Engineer: The surface this binder covers is a long, largely nonpolar strip on two helices of a methyl-accepting transducer domain-containing protein from Gammaproteobacteria.

The target sequence is MSKQSDIIGSIVQTIRGIADQTNLLALNAAIEAARAGEHGRGFAVVADEVRSLAARTSQATVEIVEVVRKNHDLSTSAVTSMQSSLSRTGLGVELANEAGEVILEIQQGSRHVVDAISQFNSTLQLQ

The starting minibinder, two helices joined by a loop, is MSEEVIEKIEEISEKLKDIGDVINKYEEEFKKTGKLNEKEYYEEVMKLKDEILKLLKEIGELLAQ

Predicted structure:
């Protein structure tokens, strides 16, 4: 999630740069056209529209970054909670394995006792 | 969803570059001829603007889900 947020943020900043560059191109065309008088007035009209578009794109870019950051924070919190849950589950598995080992040791010890009793009984019968 | 947002952002970038290309195309023609087809120029730029605004709206809808 952090990697995706960084990628989106980087692309969004690239858009802001391109929007600024496009605005400057339109402004420069309009300035040069002003020297041409009546024949260049169409460049001024388009420059106004491009400036408006650049401003809207820049504002939308800010809003996109804010939403991406909020989603990242929510995703990070969810991952942290899941990791905590997995750690607690892992501790339970480890405890179960330890309990299993103790049970096996008890079974082995019980078998040794049974075997010892059987051997003792066999010894008495040989008398 | 995040791949779709990234794809649309890349489309916006391409269309902004296209607007720059349109501006350069008509500026070159103006320098050569002294004349500007204002209607055609305006319409080409506005088409790209509308496409960018549509993409921004679609991104907003995706992020609101």
């Amino acid at each position: 999630m952090s990697k995706q947020s960084d990628i989106i943020g980087s692309i969004v900043q690239t858009i802001r740069g391109i929007a600024d560059q496009t605005n400057l191109l339109a402004l420069n065309a309009a300035i040069e056209a002003a020297r041409a008088g009546e024949h260049g007035r169409g460049f001024a009209v388009v420059a106004d529209e491009v400036r408006s578009l650049a401003a809207r794109t820049s504002q939308a870019t800010v809003e996109i970054v804010e939403v991406v950051r909020k989603n990242h924070d929510l995703s990070t919190s969810a991952v942290t909670s899941m990791q905590s849950s997995l750690s607690r589950t892992g501790l339970g598995v480890e405890l179960a394995n330890e309990a299993g080992e103790v049970i096996l040791e008890i079974q082995q010890g019980s078998r040794h006792v049974v075997d010892a009793i059987s051997q003792f009984n066999s010894t008495l019968q040989l008398q | 969803m995040s791949e779709e947002v990234i794809e649309k952002i890349e489309e916006i970038s391409e269309k902004l570059k296209d607007i720059g290309d349109v501006i350069n195309k008509y500026e070159e023609e103006f320098k050569k001829t002294g004349k500007l087809n204002e209607k055609e120029y305006y319409e080409e730029v506005m088409k790209l603007k509308d496409e960018i605004l549509k993409l921004l709206k679609e991104i907003g809808e995706l992020l609101a889900q």

What kind of evidence do we have?

Analyst: All structures and changes in binding are predictions, with nothing measured. Each trial is compared with the parent sequence, the best design up to that point.

Engineer: The first trial is M46I, in the binder's second helix, where methionine lies against target E49. How does it fare?

Analyst: It ranks lower and gives no reliable binding pose. Isoleucine branches close to the backbone, which may suit this helical site poorly.

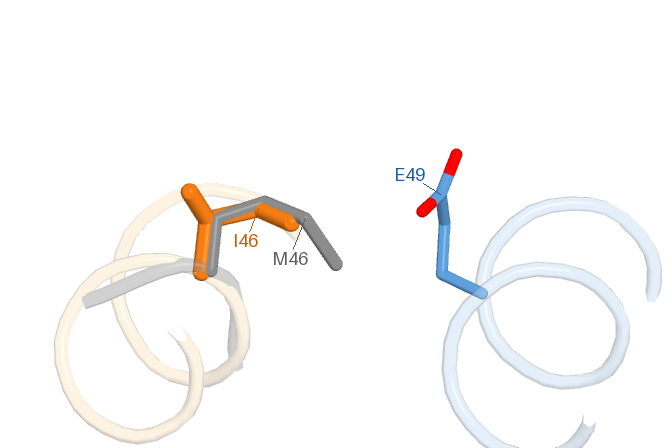
Binder replacement M46I beside target E49, with the old side chain gray, the new one orange and target residues blue. Only one of the repeated predictions is pictured each time, with dashes for its possible hydrogen bonds; a bond that most other predictions lack is treated as absent in the text.

Engineer: Binder Y41 rests on target G42, F43 and V46. What does Y41F do?

Analyst: It is predicted to impair binding, and the pose becomes uncertain. Only the hydroxyl is removed, so that group may matter, though the contacts do not show why.

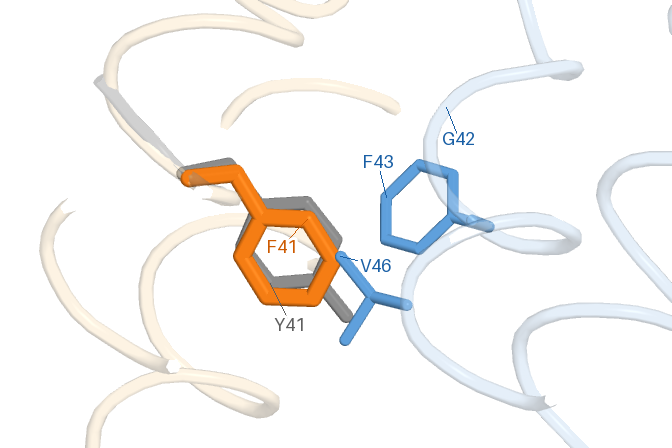
Y41F with target G42, F43 and V46.

Engineer: Farther along that helix, L56 touches target A60. What about L56F?

Analyst: This replacement is predicted to improve binding and joins the parent sequence. Phenylalanine keeps A60 and reaches target T57 and I64, while binder L53 loses contact with target R56. The small alanine probably leaves room for a ring to cover more surface.

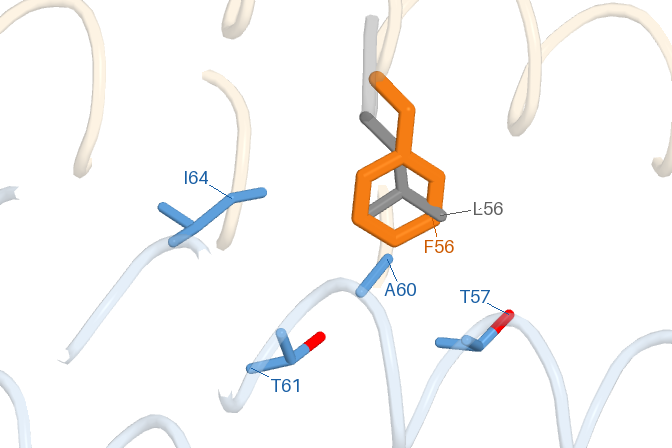
L56F with target T57, A60, T61 and I64.

Engineer: K31, in the first helix, pairs with target E32 in the starting design but has no steady contact in the current parent. And K31E?

Analyst: The rank hardly moves, so lysine stays. Glutamate finds no steady partner either, and binder E27 loses contact with target F43. Charge here seems to matter little.

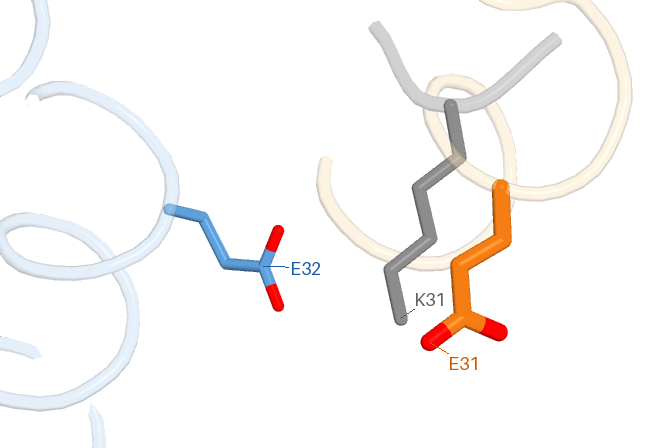
K31E near target E32.

Engineer: F56E replaces the ring lying across target T57, A60 and I64. What happens?

Analyst: It is far inferior by the score, with no trustworthy pose. Glutamate likely gives up the ring's packing and puts a charge against a mostly nonpolar patch.

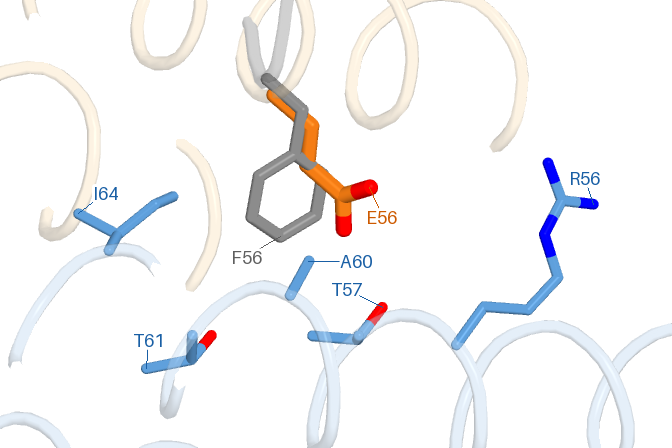
F56E with target R56, T57, A60, T61 and I64.

Engineer: Binder S13 only grazes target T14, I15 and I18. How does S13D rank?

Analyst: Lower, and the binder cannot be placed with confidence. Aspartate may be costly beside two isoleucines, and it is also a poor helix former.

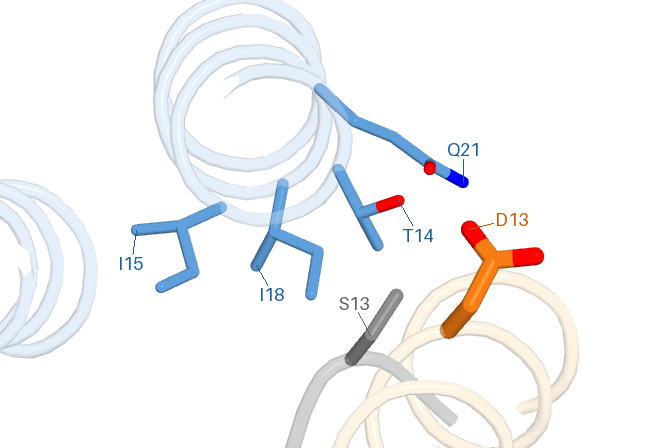
S13D with target T14, I15, I18 and Q21.

Engineer: L16 sits against target I18 and A19, with a hydrogen bond to T22 involving backbone. What comes of L16W?

Analyst: It is predicted to improve binding greatly and is carried forward. Tryptophan touches A19 and T22 on one target helix and V50, L53, A54 and T57 on the other, also hydrogen bonding to T57. Binder I12, K17 and L53 gain contacts, while E27 loses target F43. The large ring probably fills a groove that leucine cannot span.

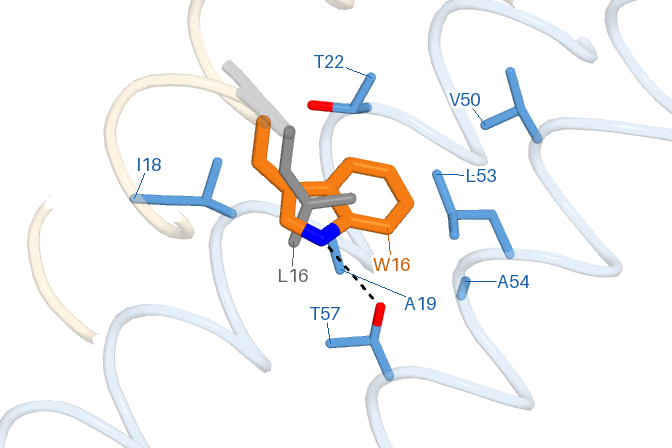
L16W among target I18, A19, T22, V50, L53, A54 and T57.

Engineer: Near the binder's N terminus, S2 brushes target Q4. What about S2N?

Analyst: It is predicted to be harmless, without a gain, and is not kept. Asparagine only skims target Q4 and I8, so either small polar residue seems adequate at this edge.

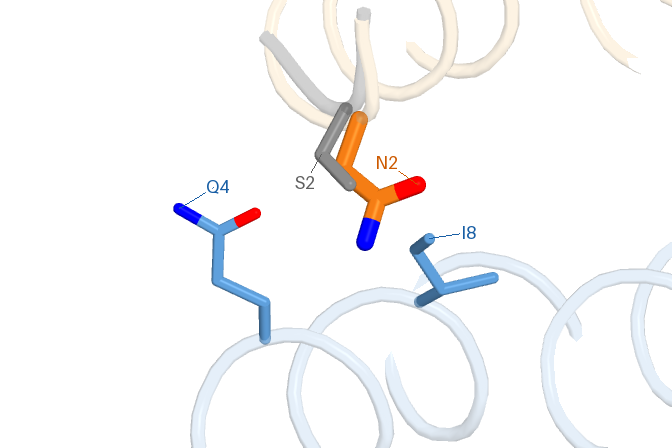
S2N near target Q4 and I8.

Engineer: In the binder's loop, L36 lies on target G42 and F43. How does L36F compare?

Analyst: It ranks level with the parent. The ring meets the same two residues, so its extra bulk apparently finds nothing more to cover.

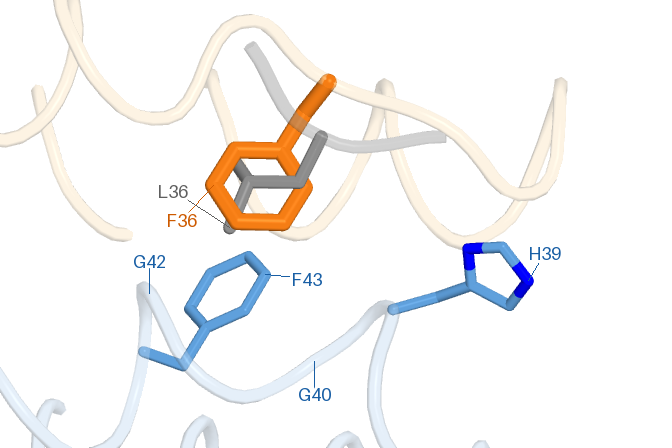
L36F with target H39, G40, G42 and F43.

Engineer: And L36M, replacing that same leucine?

Analyst: Again the score shows no real difference, and leucine remains. Methionine keeps target F43 and trades G42 for H39. All three nonpolar side chains reach F43, which may be what counts.

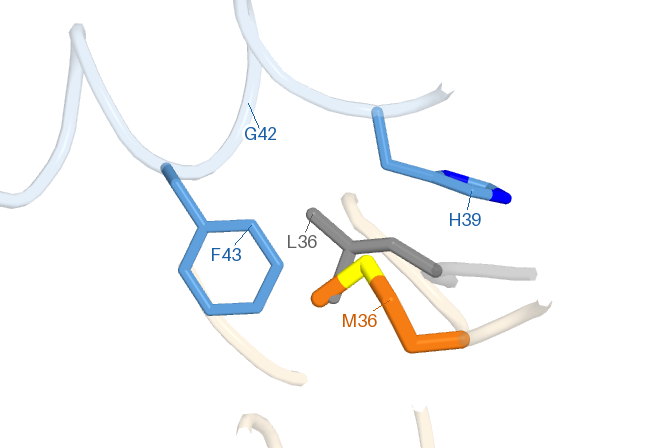
L36M with target H39, G42 and F43.

Engineer: Binder E38 leans on target G42. What does E38A do?

Analyst: Predicted binding is essentially unchanged. Alanine scarcely reaches G42, suggesting that the glutamate's contact contributes little.

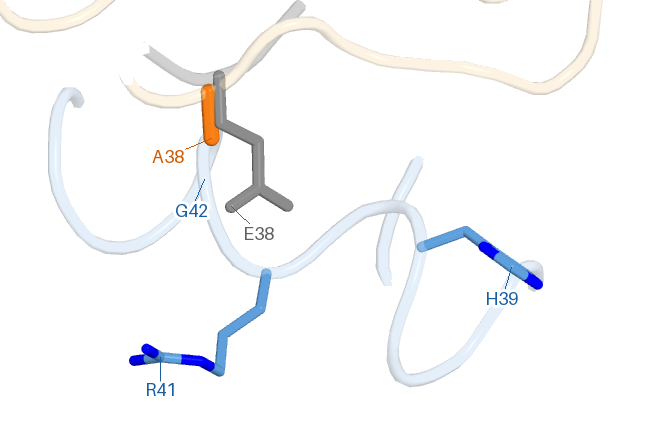
E38A near target H39, R41 and G42.

Engineer: What if E38L puts a larger nonpolar group at that G42 contact?

Analyst: It too ranks alongside the parent, so glutamate stays. Leucine touches target G42, binder Y41 loses that contact, and binder Y42 picks up target E49. Position 38 appears tolerant of both size and polarity.

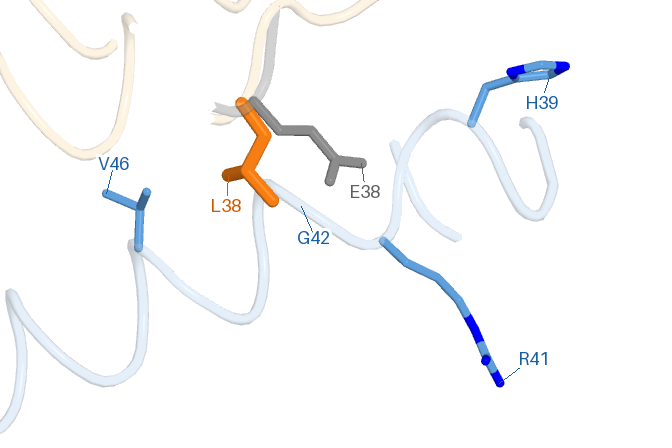
E38L near target H39, R41, G42 and V46.

Engineer: S13A returns to the serine at the fringe of target T14, I15 and I18. What is the result?

Analyst: It is predicted to be harmless but no better, and is not adopted. Alanine lightly touches I15 and I18. Together with S13D, this suggests that the hydroxyl is dispensable and a small, uncharged residue suits the site.

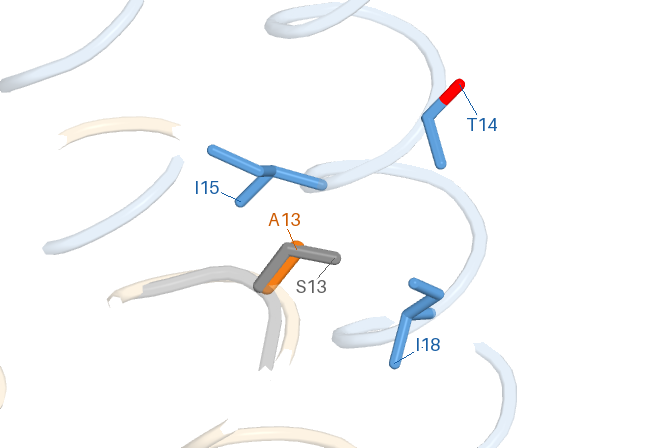
S13A with target T14, I15 and I18.

Engineer: M46L changes the methionine against target E49. Where does it rank?

Analyst: About equal, and methionine is retained. Leucine makes no steady target contact, while binder Y42 reaches E49 and binder K31 pairs with target E32. The methionine's contact thus looks optional, and isoleucine's trouble may lie in its shape, although that trial had a different parent.

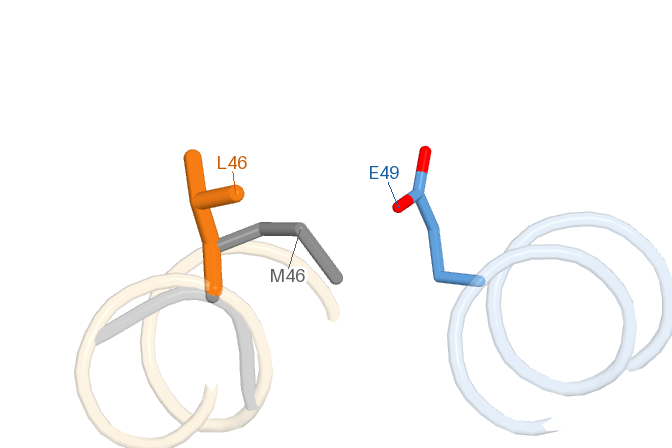
M46L beside target E49.

Engineer: Binder I9 nestles against target I8, I11 and I15. What about I9L?

Analyst: It is superior by the score and enters the parent sequence. Leucine touches the same three isoleucines, so its own partners do not explain the gain. Nearby, binder S2 gains target Q4, I6 gains I11, and W16 gains I18. Leucine's shape and stronger helix preference may seat the first helix better.

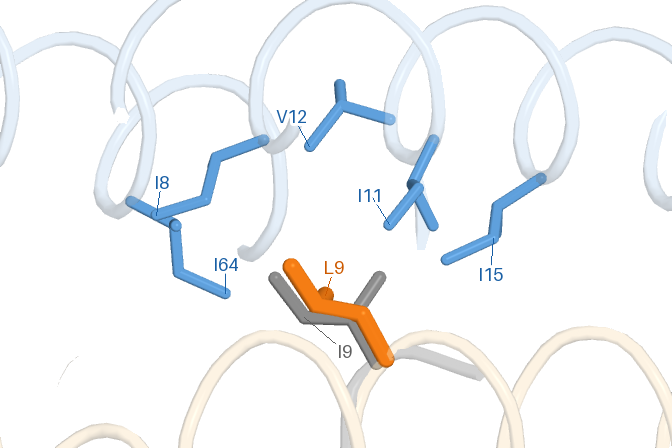
I9L with target I8, I11, V12, I15 and I64.

Engineer: Binder E3 makes only glancing contact with target Q4. What follows from E3N?

Analyst: The ranking is much the same, so the parent stands. Asparagine hydrogen bonds to Q4, but an exposed bond probably gains little over bonding to water.

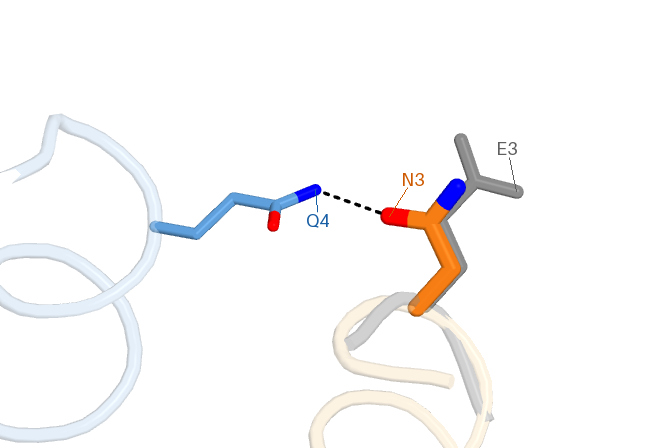
E3N beside target Q4.

Engineer: The binder's L53 touches the target's L53 and R56. How does L53D fare?

Analyst: It is predicted to be neutral and is not carried forward. Aspartate forms a salt bridge with target R56, but the leucine's packing goes, as does the bridge from binder K49 to target E49. The gain and losses may cancel.

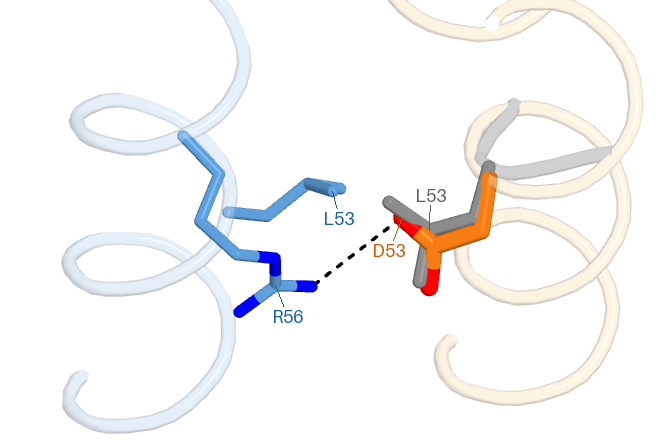
Binder L53D with target L53 and R56.

Engineer: Binder V45 rests against target V46. And V45A?

Analyst: It ranks neither higher nor lower, and valine stays. Alanine hardly reaches V46, so this contact may be minor, or alanine's helix preference may offset its loss.

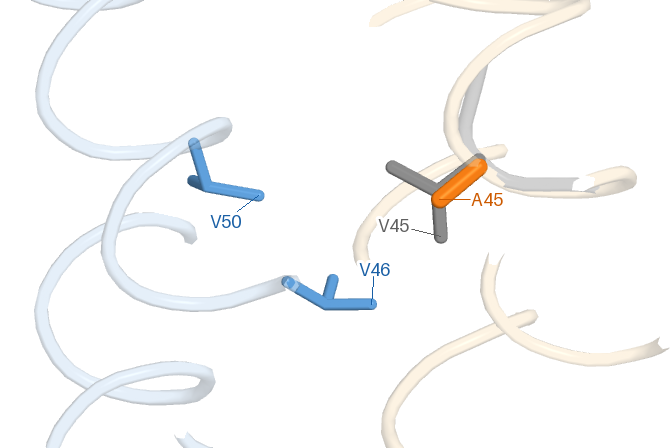
V45A near target V46 and V50.

Engineer: Which design is best overall?

Analyst: The one combining I9L, L16W and L56F. It ranks far higher than the start and has a confidently predicted interface.

Its sequence is MSEEVIEKLEEISEKWKDIGDVINKYEEEFKKTGKLNEKEYYEEVMKLKDEILKLFKEIGELLAQ

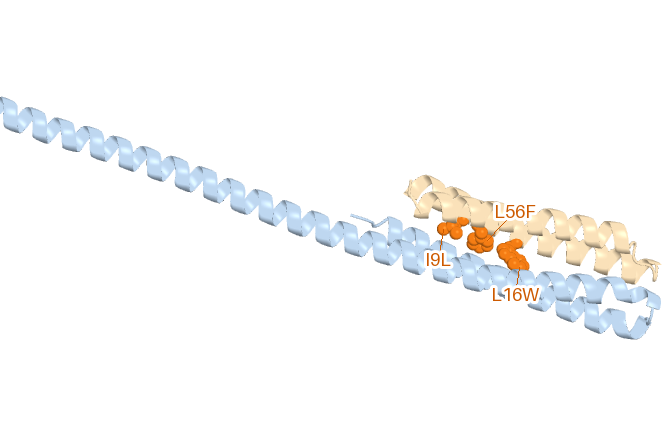
The final complex, with the target pale blue, the binder pale orange and side chains that differ from the start as orange spheres.

Engineer: What does this target want from a binder?

Analyst: The predictions favor nonpolar side chains shaped to the strip. The largest gain comes from tryptophan at binder position 16, spanning both target helices and hydrogen bonding to target T57. They also favor phenylalanine at 56 over target A60 and I64, leucine at 9 against the target's isoleucines, and tyrosine over phenylalanine at 41. Binder Y26 and F30 also cover target F43, but their importance is untested.

Position 13 appears best small and uncharged, and 36 accepts several nonpolar residues. The replacements tried at 2, 3, 31, 38, 45 and 53 make little predicted difference, even when they add a hydrogen bond or salt bridge. The predictions argue against isoleucine at 46, aspartate at 13 and, most strongly, glutamate at 56.